Target, a sigma 54 modulation protein / S30EA ribosomal protein from Thermomonosporaceae: MSHQQAPLPAIRVTVSKQVAPEDVDRAREVIIRVLAHAPDPVLSVHLTLGVLADPAVPNPAMVSVRVDLNGRPVNAHAAGPVMPHAVALTGERLRNRLEHMSRDRRARRGHHHATAFEEADR

Starting binder, an antibody Fv: VH: QVQLVQSGAEVKKPGASVKVSCKASGYTSTDSIMHWVRQAPGQGLEWMGRISPRSGSTKYAPRLQDRVTMTRDTSTSTVYMELSSLRSEDTAVYYCAREDGIALAYWGQGTTVTVSS VL: DVVMTQSPLSLPVTLGQPASISCKSSQSLSYSDDIGFLNWFQQRPGQSPRRLIYWVSRRDSGVPDRFSGSGSGTDFTLKISRVEAEDVGVYYCMQSLHFPPTFGQGTRLEIK

Modelled complex:
Amino acid sequence: MSHQQAPLPAIRVTVSKQVAPEDVDRAREVIIRVLAHAPDPVLSVHLTLGVLADPAVPNPAMVSVRVDLNGRPVNAHAAGPVMPHAVALTGERLRNRLEHMSRDRRARRGHHHATAFEEADR
Amino acid sequence: QVQLVQSGAEVKKPGASVKVSCKASGYTSTDSIMHWVRQAPGQGLEWMGRISPRSGSTKYAPRLQDRVTMTRDTSTSTVYMELSSLRSEDTAVYYCAREDGIALAYWGQGTTVTVSS
Amino acid sequence: DVVMTQSPLSLPVTLGQPASISCKSSQSLSYSDDIGFLNWFQQRPGQSPRRLIYWVSRRDSGVPDRFSGSGSGTDFTLKISRVEAEDVGVYYCMQSLHFPPTFGQGTRLEIK
């Protein structure tokens, strides 16, 4: 959580058939951990999990997450051979996106110093 | 802060059963999966099984599946592990451990179970 | 079951010196180079285990940065850059990919 310690909003989950309930619970926990480091307030979270039935697909487990980060959409997704792997990859991709956004905010604040910058985004 | 508080020490005779409780307190807004792990004196850690508090679904270590039963009480945020047909080699410290979606992130204080004749 | 083999089983170390613990699994714990399902735990004398590292190299909150994890596939390492007195205890690796989850035998770290 950026500079806030409040609980995240409830994670809305959409699951396709064949997703084990334990994998949904695990995915929630992983996303909660990643979003604890979000640079801005998290307004909503939508987590989607599915397993493709096609035996020819090497990475049938699919996970995506959409986050409303104070009005800004942040998305991540991954596929893997099993659900724990797809969950882990999605979490890491979300973390990387959030870290890039934090660095971009710092760089822009430093770069905009001479243009009457406001101190609102600490 | 998350705390897992386990029931007190037990002394049992061979052939008896023991039921150990693990209560989550402080924080518990999720139905995080709870595991049980035991440690015989001077030995390493042995995974026993897990329970989903949401569904009551269980999976047990194959070596123990005919003797272990895990249950939960969602109204009190408590899980239970029962081990039957106790033997002296079941003497151990029994831990509950809460998953954070990745691995065993939070551990109870342990419950010593001594099986002696 | 996936066998997790730690070495050494006993590790006497002088205060301030580095320590290194190896963990090898009988099956791969990785599906990509970036993520493996290998965790490290510390058990101080008389205490419950505490997770130090998850997914090979991610430190838990509150774990000092002198602890680091590395490895991939079947070979993993826990390093302590400078051992402190509080690091005395037993260290376990654990795999969480294959059912059932399994632990290494433990490595007892002692100050000599």

The site is mostly helical. One stretch of the target is rich in charge, with Glu22, Asp25, Arg26, Glu29 and Arg33 around Val30. Another presents Pro81, Val82, Pro84, His85, Val87, Ala88 and Leu89, a largely nonpolar surface followed by Glu92 and Arg95.

Binder residues are marked heavy or light, and numbering runs sequentially along each chain. Each variant is compared with the parent sequence, the best design so far. All structures and binding effects here are computed, not measured.

## Heavy 33 and light 58

Problem: Is a variant with heavy Ile33 to His and light Arg58 to His predicted to bind more strongly?

Solution: No, it is predicted to bind far more weakly. In the parent sequence, heavy Ile33 touches target Glu22, and light Arg58 forms a salt bridge with Glu92. The variant cannot be placed reliably. A mostly neutral histidine would probably lose that bridge, but either swap could be responsible.

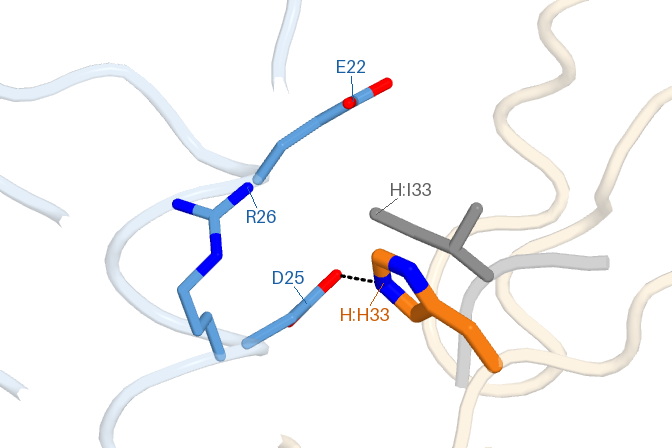
Heavy Ile33 to His near target Glu22, Asp25 and Arg26, with the old side chain gray, the new one orange and target residues blue. Each close-up shows one of several predicted models, with close polar atoms joined by dashes; a bond that most other predictions lack is treated as absent in the text.

## Light 35

Problem: Is light Ile35 to Val likely to make the binder stickier?

Solution: No, it is expected to be much less sticky. The isoleucine rests against target Ala88, Leu89 and Glu92. The variant's contacts are uncertain, but valine, one carbon smaller, may leave that surface poorly covered.

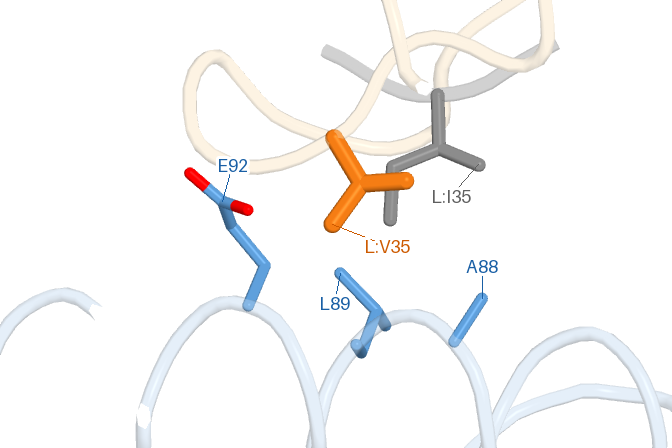
Light Ile35 to Val beside target Ala88, Leu89 and Glu92.

## Heavy 101

Problem: Should we expect heavy Gly101 to Tyr to leave binding intact, or change it?

Solution: Predicted binding stays about the same. Glycine only grazes target Arg26, Glu29 and Val30, while tyrosine leans on Arg33. Other contacts come and go, including a lost hydrogen bond from light Tyr54 to target Arg33, so gains and losses may cancel. The swap is not kept.

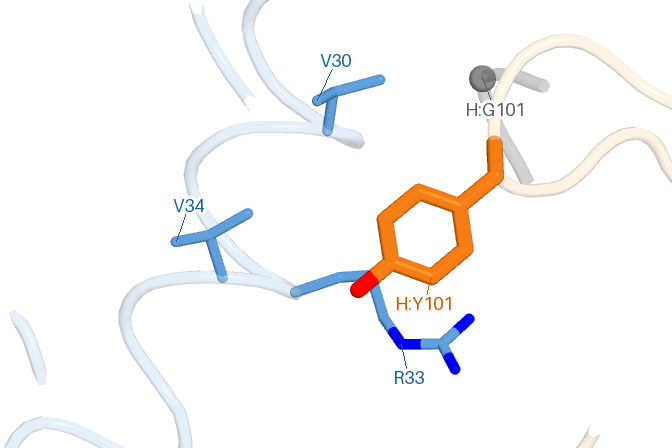
Heavy Gly101 to Tyr beside target Val30, Arg33 and Val34.

## Light 32

Problem: Is the light Ser32 to His variant predicted to bind more strongly?

Solution: No, predicted binding is weaker. The serine has no consistent contact with the target and the variant's placement is unclear, so contacts do not explain this result.

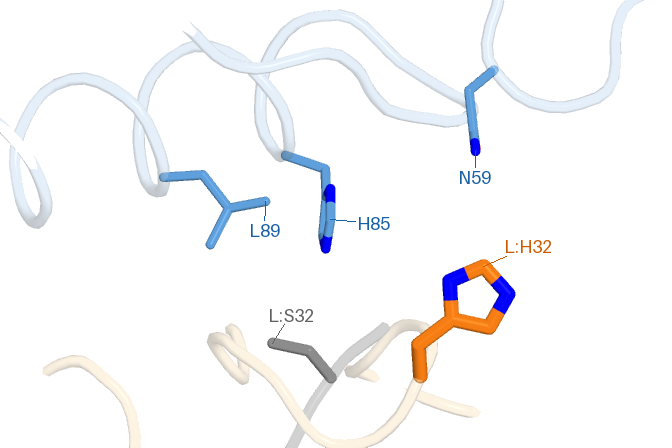
Light Ser32 to His near target Asn59, His85 and Leu89.

## Heavy 31 and light 31

Problem: Are heavy Asp31 to Ser and light Tyr31 to Arg likely to make the binder stickier?

Solution: No, the prediction is far less sticky, with no dependable bound structure. Heavy Asp31 hardly reaches target Asp25, whereas light Tyr31 covers Pro81, Val82 and His85. Trading that ring for a flexible, charged chain is a plausible cost, though neither swap is tested alone.

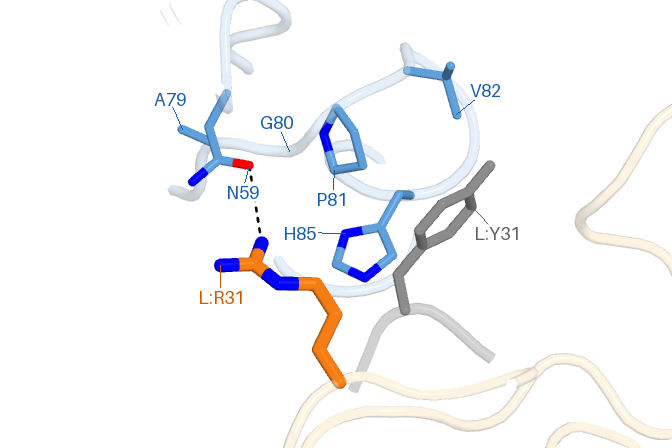
Light Tyr31 to Arg near target Pro81, Val82 and His85.

## Heavy 100

Problem: Should we expect heavy Asp100 to Arg to change binding?

Solution: Yes, predicted binding changes greatly for the worse. The aspartate forms a salt bridge with target Arg33. The new contacts are unresolved, but reversing the charge probably turns attraction into repulsion.

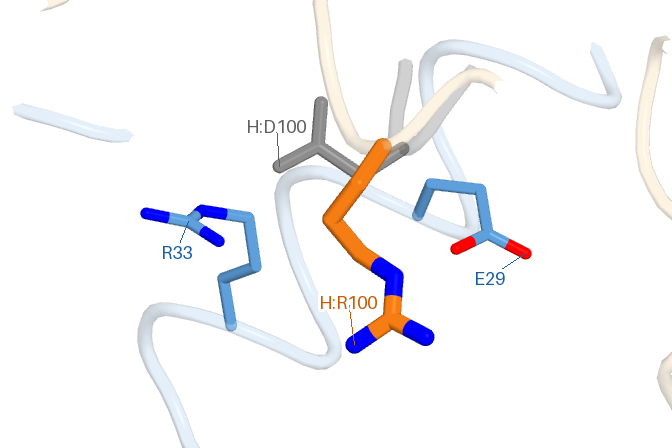
Heavy Asp100 to Arg near target Glu29 and Arg33.

## Heavy 99 and 100

Problem: Is a variant with heavy Glu99 to Leu and heavy Asp100 to Leu predicted to bind more strongly?

Solution: No, computed binding is far weaker, and no clear binding mode emerges. The two acids pair with target Arg26 and Arg33, respectively. Leucine can form neither salt bridge, which likely explains the combined loss.

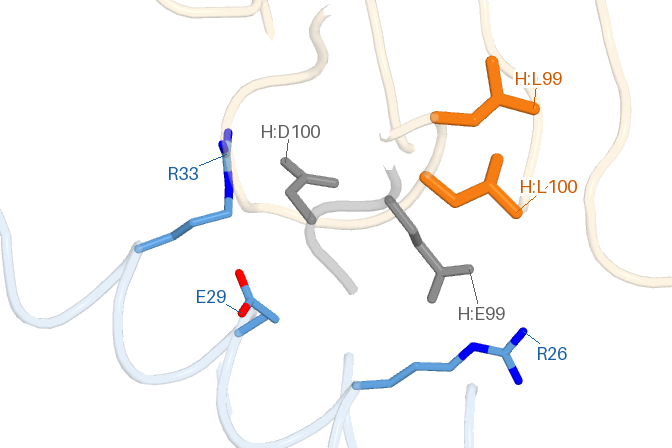
Heavy Glu99 to Leu and Asp100 to Leu near target Arg26, Glu29 and Arg33.

## Light 37

Problem: Is light Phe37 to Val likely to make the binder stickier?

Solution: No, it is expected to be much less sticky. The ring lies against target Pro84 and His85. Valine is also hydrophobic but probably too short to reach them, although the variant's structure is too uncertain to confirm this.

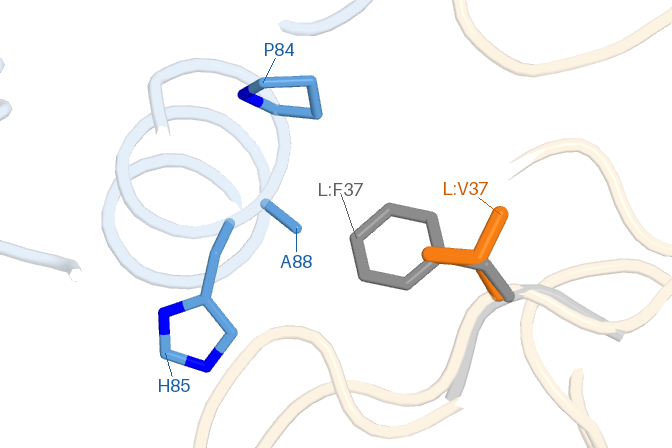
Light Phe37 to Val near target Pro84, His85 and Ala88.

## Heavy 100 again

Problem: Should we expect heavy Asp100 to Glu to leave binding intact, or change it?

Solution: Predicted binding changes greatly for the better, and this variant replaces the start as the parent sequence. Glutamate keeps the salt bridge with target Arg33 and also lies against that residue. Its extra methylene may put the same charge at a more comfortable distance.

The binder also shifts. Heavy Ser52 gains a hydrogen bond to target Asp25 while heavy Arg54 loses its salt bridge there, so the effect may not be purely local.

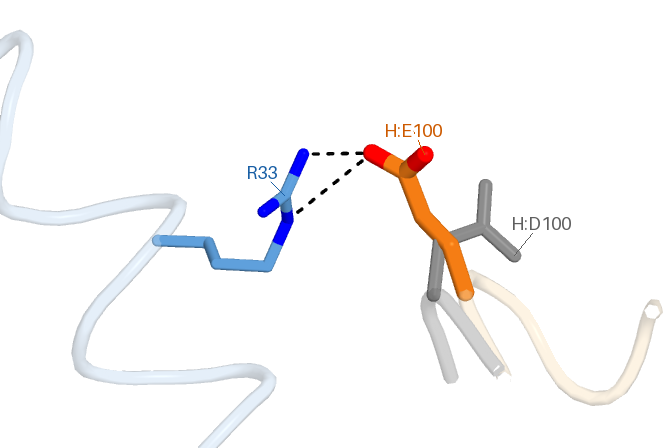
Heavy Asp100 to Glu beside target Arg33.

## Heavy 102 and light 97

Problem: Is a variant with heavy Ile102 to Tyr and light Leu97 to Ile predicted to bind more strongly?

Solution: Yes, predicted binding is stronger, and both swaps carry forward. Heavy Ile102 touches only target Pro84, while tyrosine reaches Arg26, Val30, Pro84 and Val87, spanning both stretches of the site. Light 97 goes from brushing target Val82 to sitting against Val82 and Pro84. Broader coverage probably helps, though the credit cannot be divided.

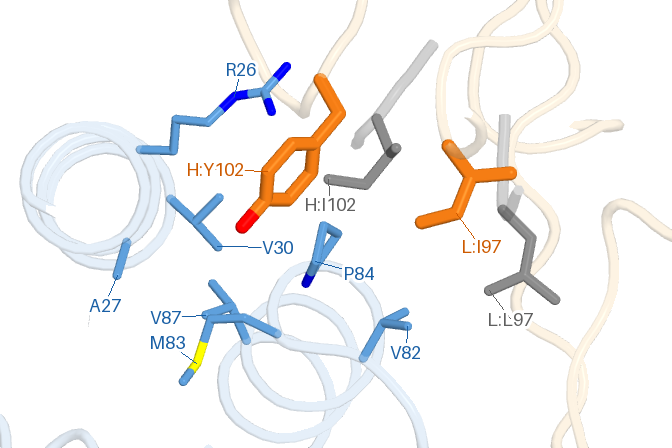
Heavy Ile102 to Tyr and light Leu97 to Ile near target Arg26, Val30, Val82, Pro84 and Val87.

## Heavy 33

Problem: Is heavy Ile33 to Tyr likely to make the binder stickier?

Solution: No, it is predicted to be less sticky. In this parent sequence, the isoleucine contacts target Glu22 and Arg26. Tyrosine keeps Glu22 and hydrogen bonds to Asp25, but gives up Arg26. Heavy Ser52 and Arg54 also lose contacts with target Asp25, so the new bond may cost more than it brings here.

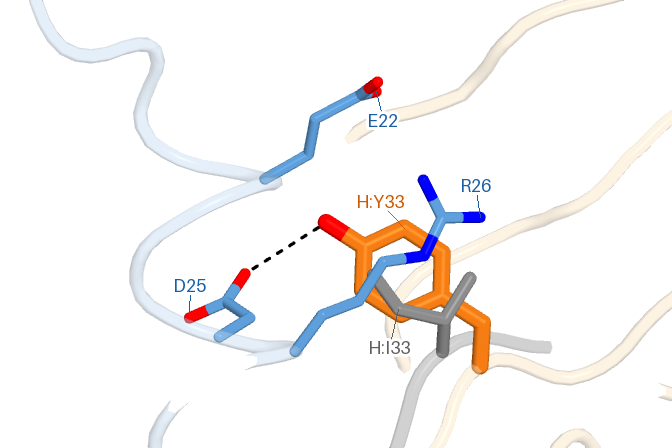
Heavy Ile33 to Tyr beside target Glu22, Asp25 and Arg26.

## Light 55

Problem: Should we expect light Trp55 to His to change binding?

Solution: Yes, modelled binding becomes far worse. Tryptophan covers target Ala88 and Glu92, while histidine only skims Glu92. The smaller, more polar ring seems unable to fill the space. Heavy Tyr102 also loses touch with target Val30.

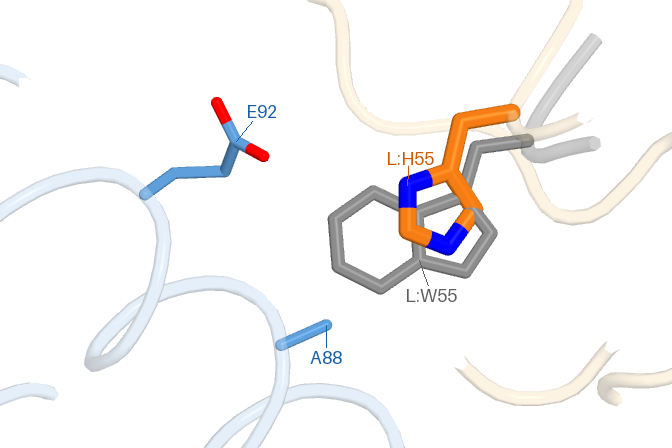
Light Trp55 to His beside target Ala88 and Glu92.

## Heavy 32 and 102

Problem: Is a variant with heavy Ser32 to Tyr and heavy Tyr102 to Asp predicted to bind more strongly?

Solution: No, it is predicted to bind far more weakly, and its position on the target is uncertain. Heavy Ser32 makes only glancing contact with target Glu29. Aspartate at heavy 102 would replace a ring with a charge beside nonpolar target Val30, Pro84 and Val87. That looks costly, but added bulk at heavy 32 could also contribute.

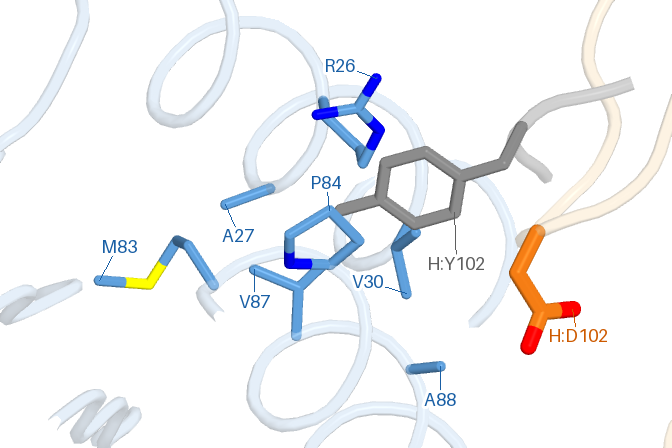
Heavy Tyr102 to Asp near target Arg26, Val30, Pro84 and Val87.

## Heavy 102 and light 55

Problem: Are heavy Tyr102 to Leu and light Trp55 to Phe likely to make the binder stickier?

Solution: No, it is computed to be far less sticky, with no trustworthy complex to inspect. The tyrosine links both stretches of the site, and the tryptophan covers target Ala88 and Glu92. Both replacements are hydrophobic but smaller, suggesting that size and shape matter at one or both positions.

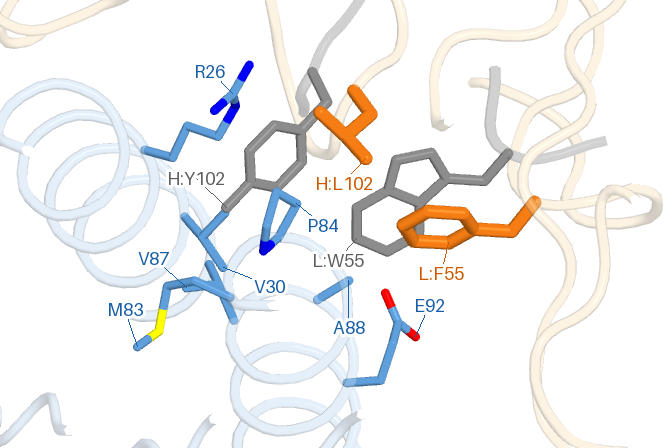
Heavy Tyr102 to Leu and light Trp55 to Phe near target Val30, Pro84, Ala88 and Glu92.

## Heavy 33, heavy 101 and light 97

Problem: Should we expect heavy Ile33 to Tyr, heavy Gly101 to Tyr and light Ile97 to Leu to leave binding intact, or change it?

Solution: Predicted binding changes for the better, and all three are kept. Heavy Tyr33 hydrogen bonds to target Asp25, this time retaining both Glu22 and Arg26. Heavy Tyr101 preserves glycine's backbone hydrogen bond to target Glu29 and adds contact with Val30 and Arg33. Light Leu97, the starting residue, keeps target Pro84 but lets go of Val82.

Alone, heavy Tyr33 lowers predicted binding, and heavy Tyr101 makes little difference to the starting binder. Their value may depend on their neighbours, and no single swap can claim this gain.

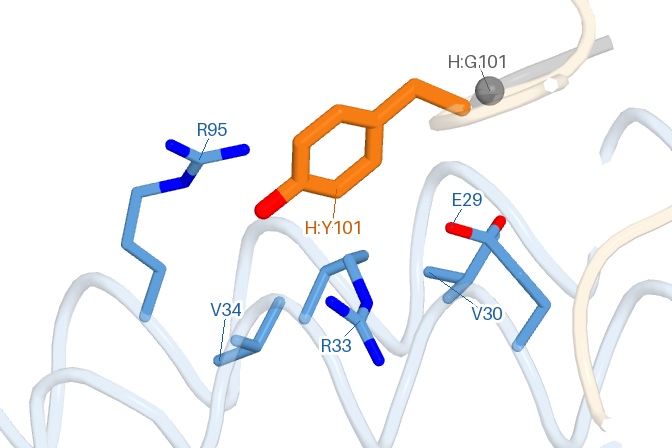
Heavy Gly101 to Tyr near target Glu29, Val30 and Arg33.

## What the predictions favor

The best design overall: VH: QVQLVQSGAEVKKPGASVKVSCKASGYTSTDSYMHWVRQAPGQGLEWMGRISPRSGSTKYAPRLQDRVTMTRDTSTSTVYMELSSLRSEDTAVYYCAREEYYALAYWGQGTTVTVSS VL: DVVMTQSPLSLPVTLGQPASISCKSSQSLSYSDDIGFLNWFQQRPGQSPRRLIYWVSRRDSGVPDRFSGSGSGTDFTLKISRVEAEDVGVYYCMQSLHFPPTFGQGTRLEIK

It is predicted to bind far more strongly than the start, with a confidently modelled interface. It differs only at heavy Tyr33, Glu100, Tyr101 and Tyr102.

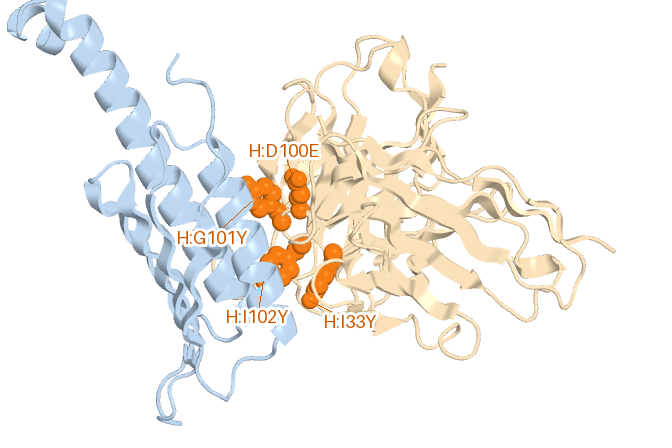
The whole final complex, with the target pale blue, the binder pale orange and side chains that differ from the start as orange spheres.

Along the charged stretch, the predictions favor acids facing the target's arginines: heavy Glu99 at Arg26, and glutamate rather than aspartate at heavy 100 for Arg33. They favor tyrosine at heavy 102 to span the site. Tyrosines at heavy 33 and 101 are supported only in combination, alongside light Leu97.

Across the more nonpolar stretch, they favor large side chains: aromatic light Tyr31, Phe37 and Trp55, plus light Ile35, with light Arg58 pairing with target Glu92 at the edge. They argue against reversing the charge at heavy 100, removing both acids at heavy 99 and 100, shrinking light 35, 37 or 55, or putting histidine at light 32. Smaller or charged residues at heavy 102 also look risky, though that evidence comes from paired swaps.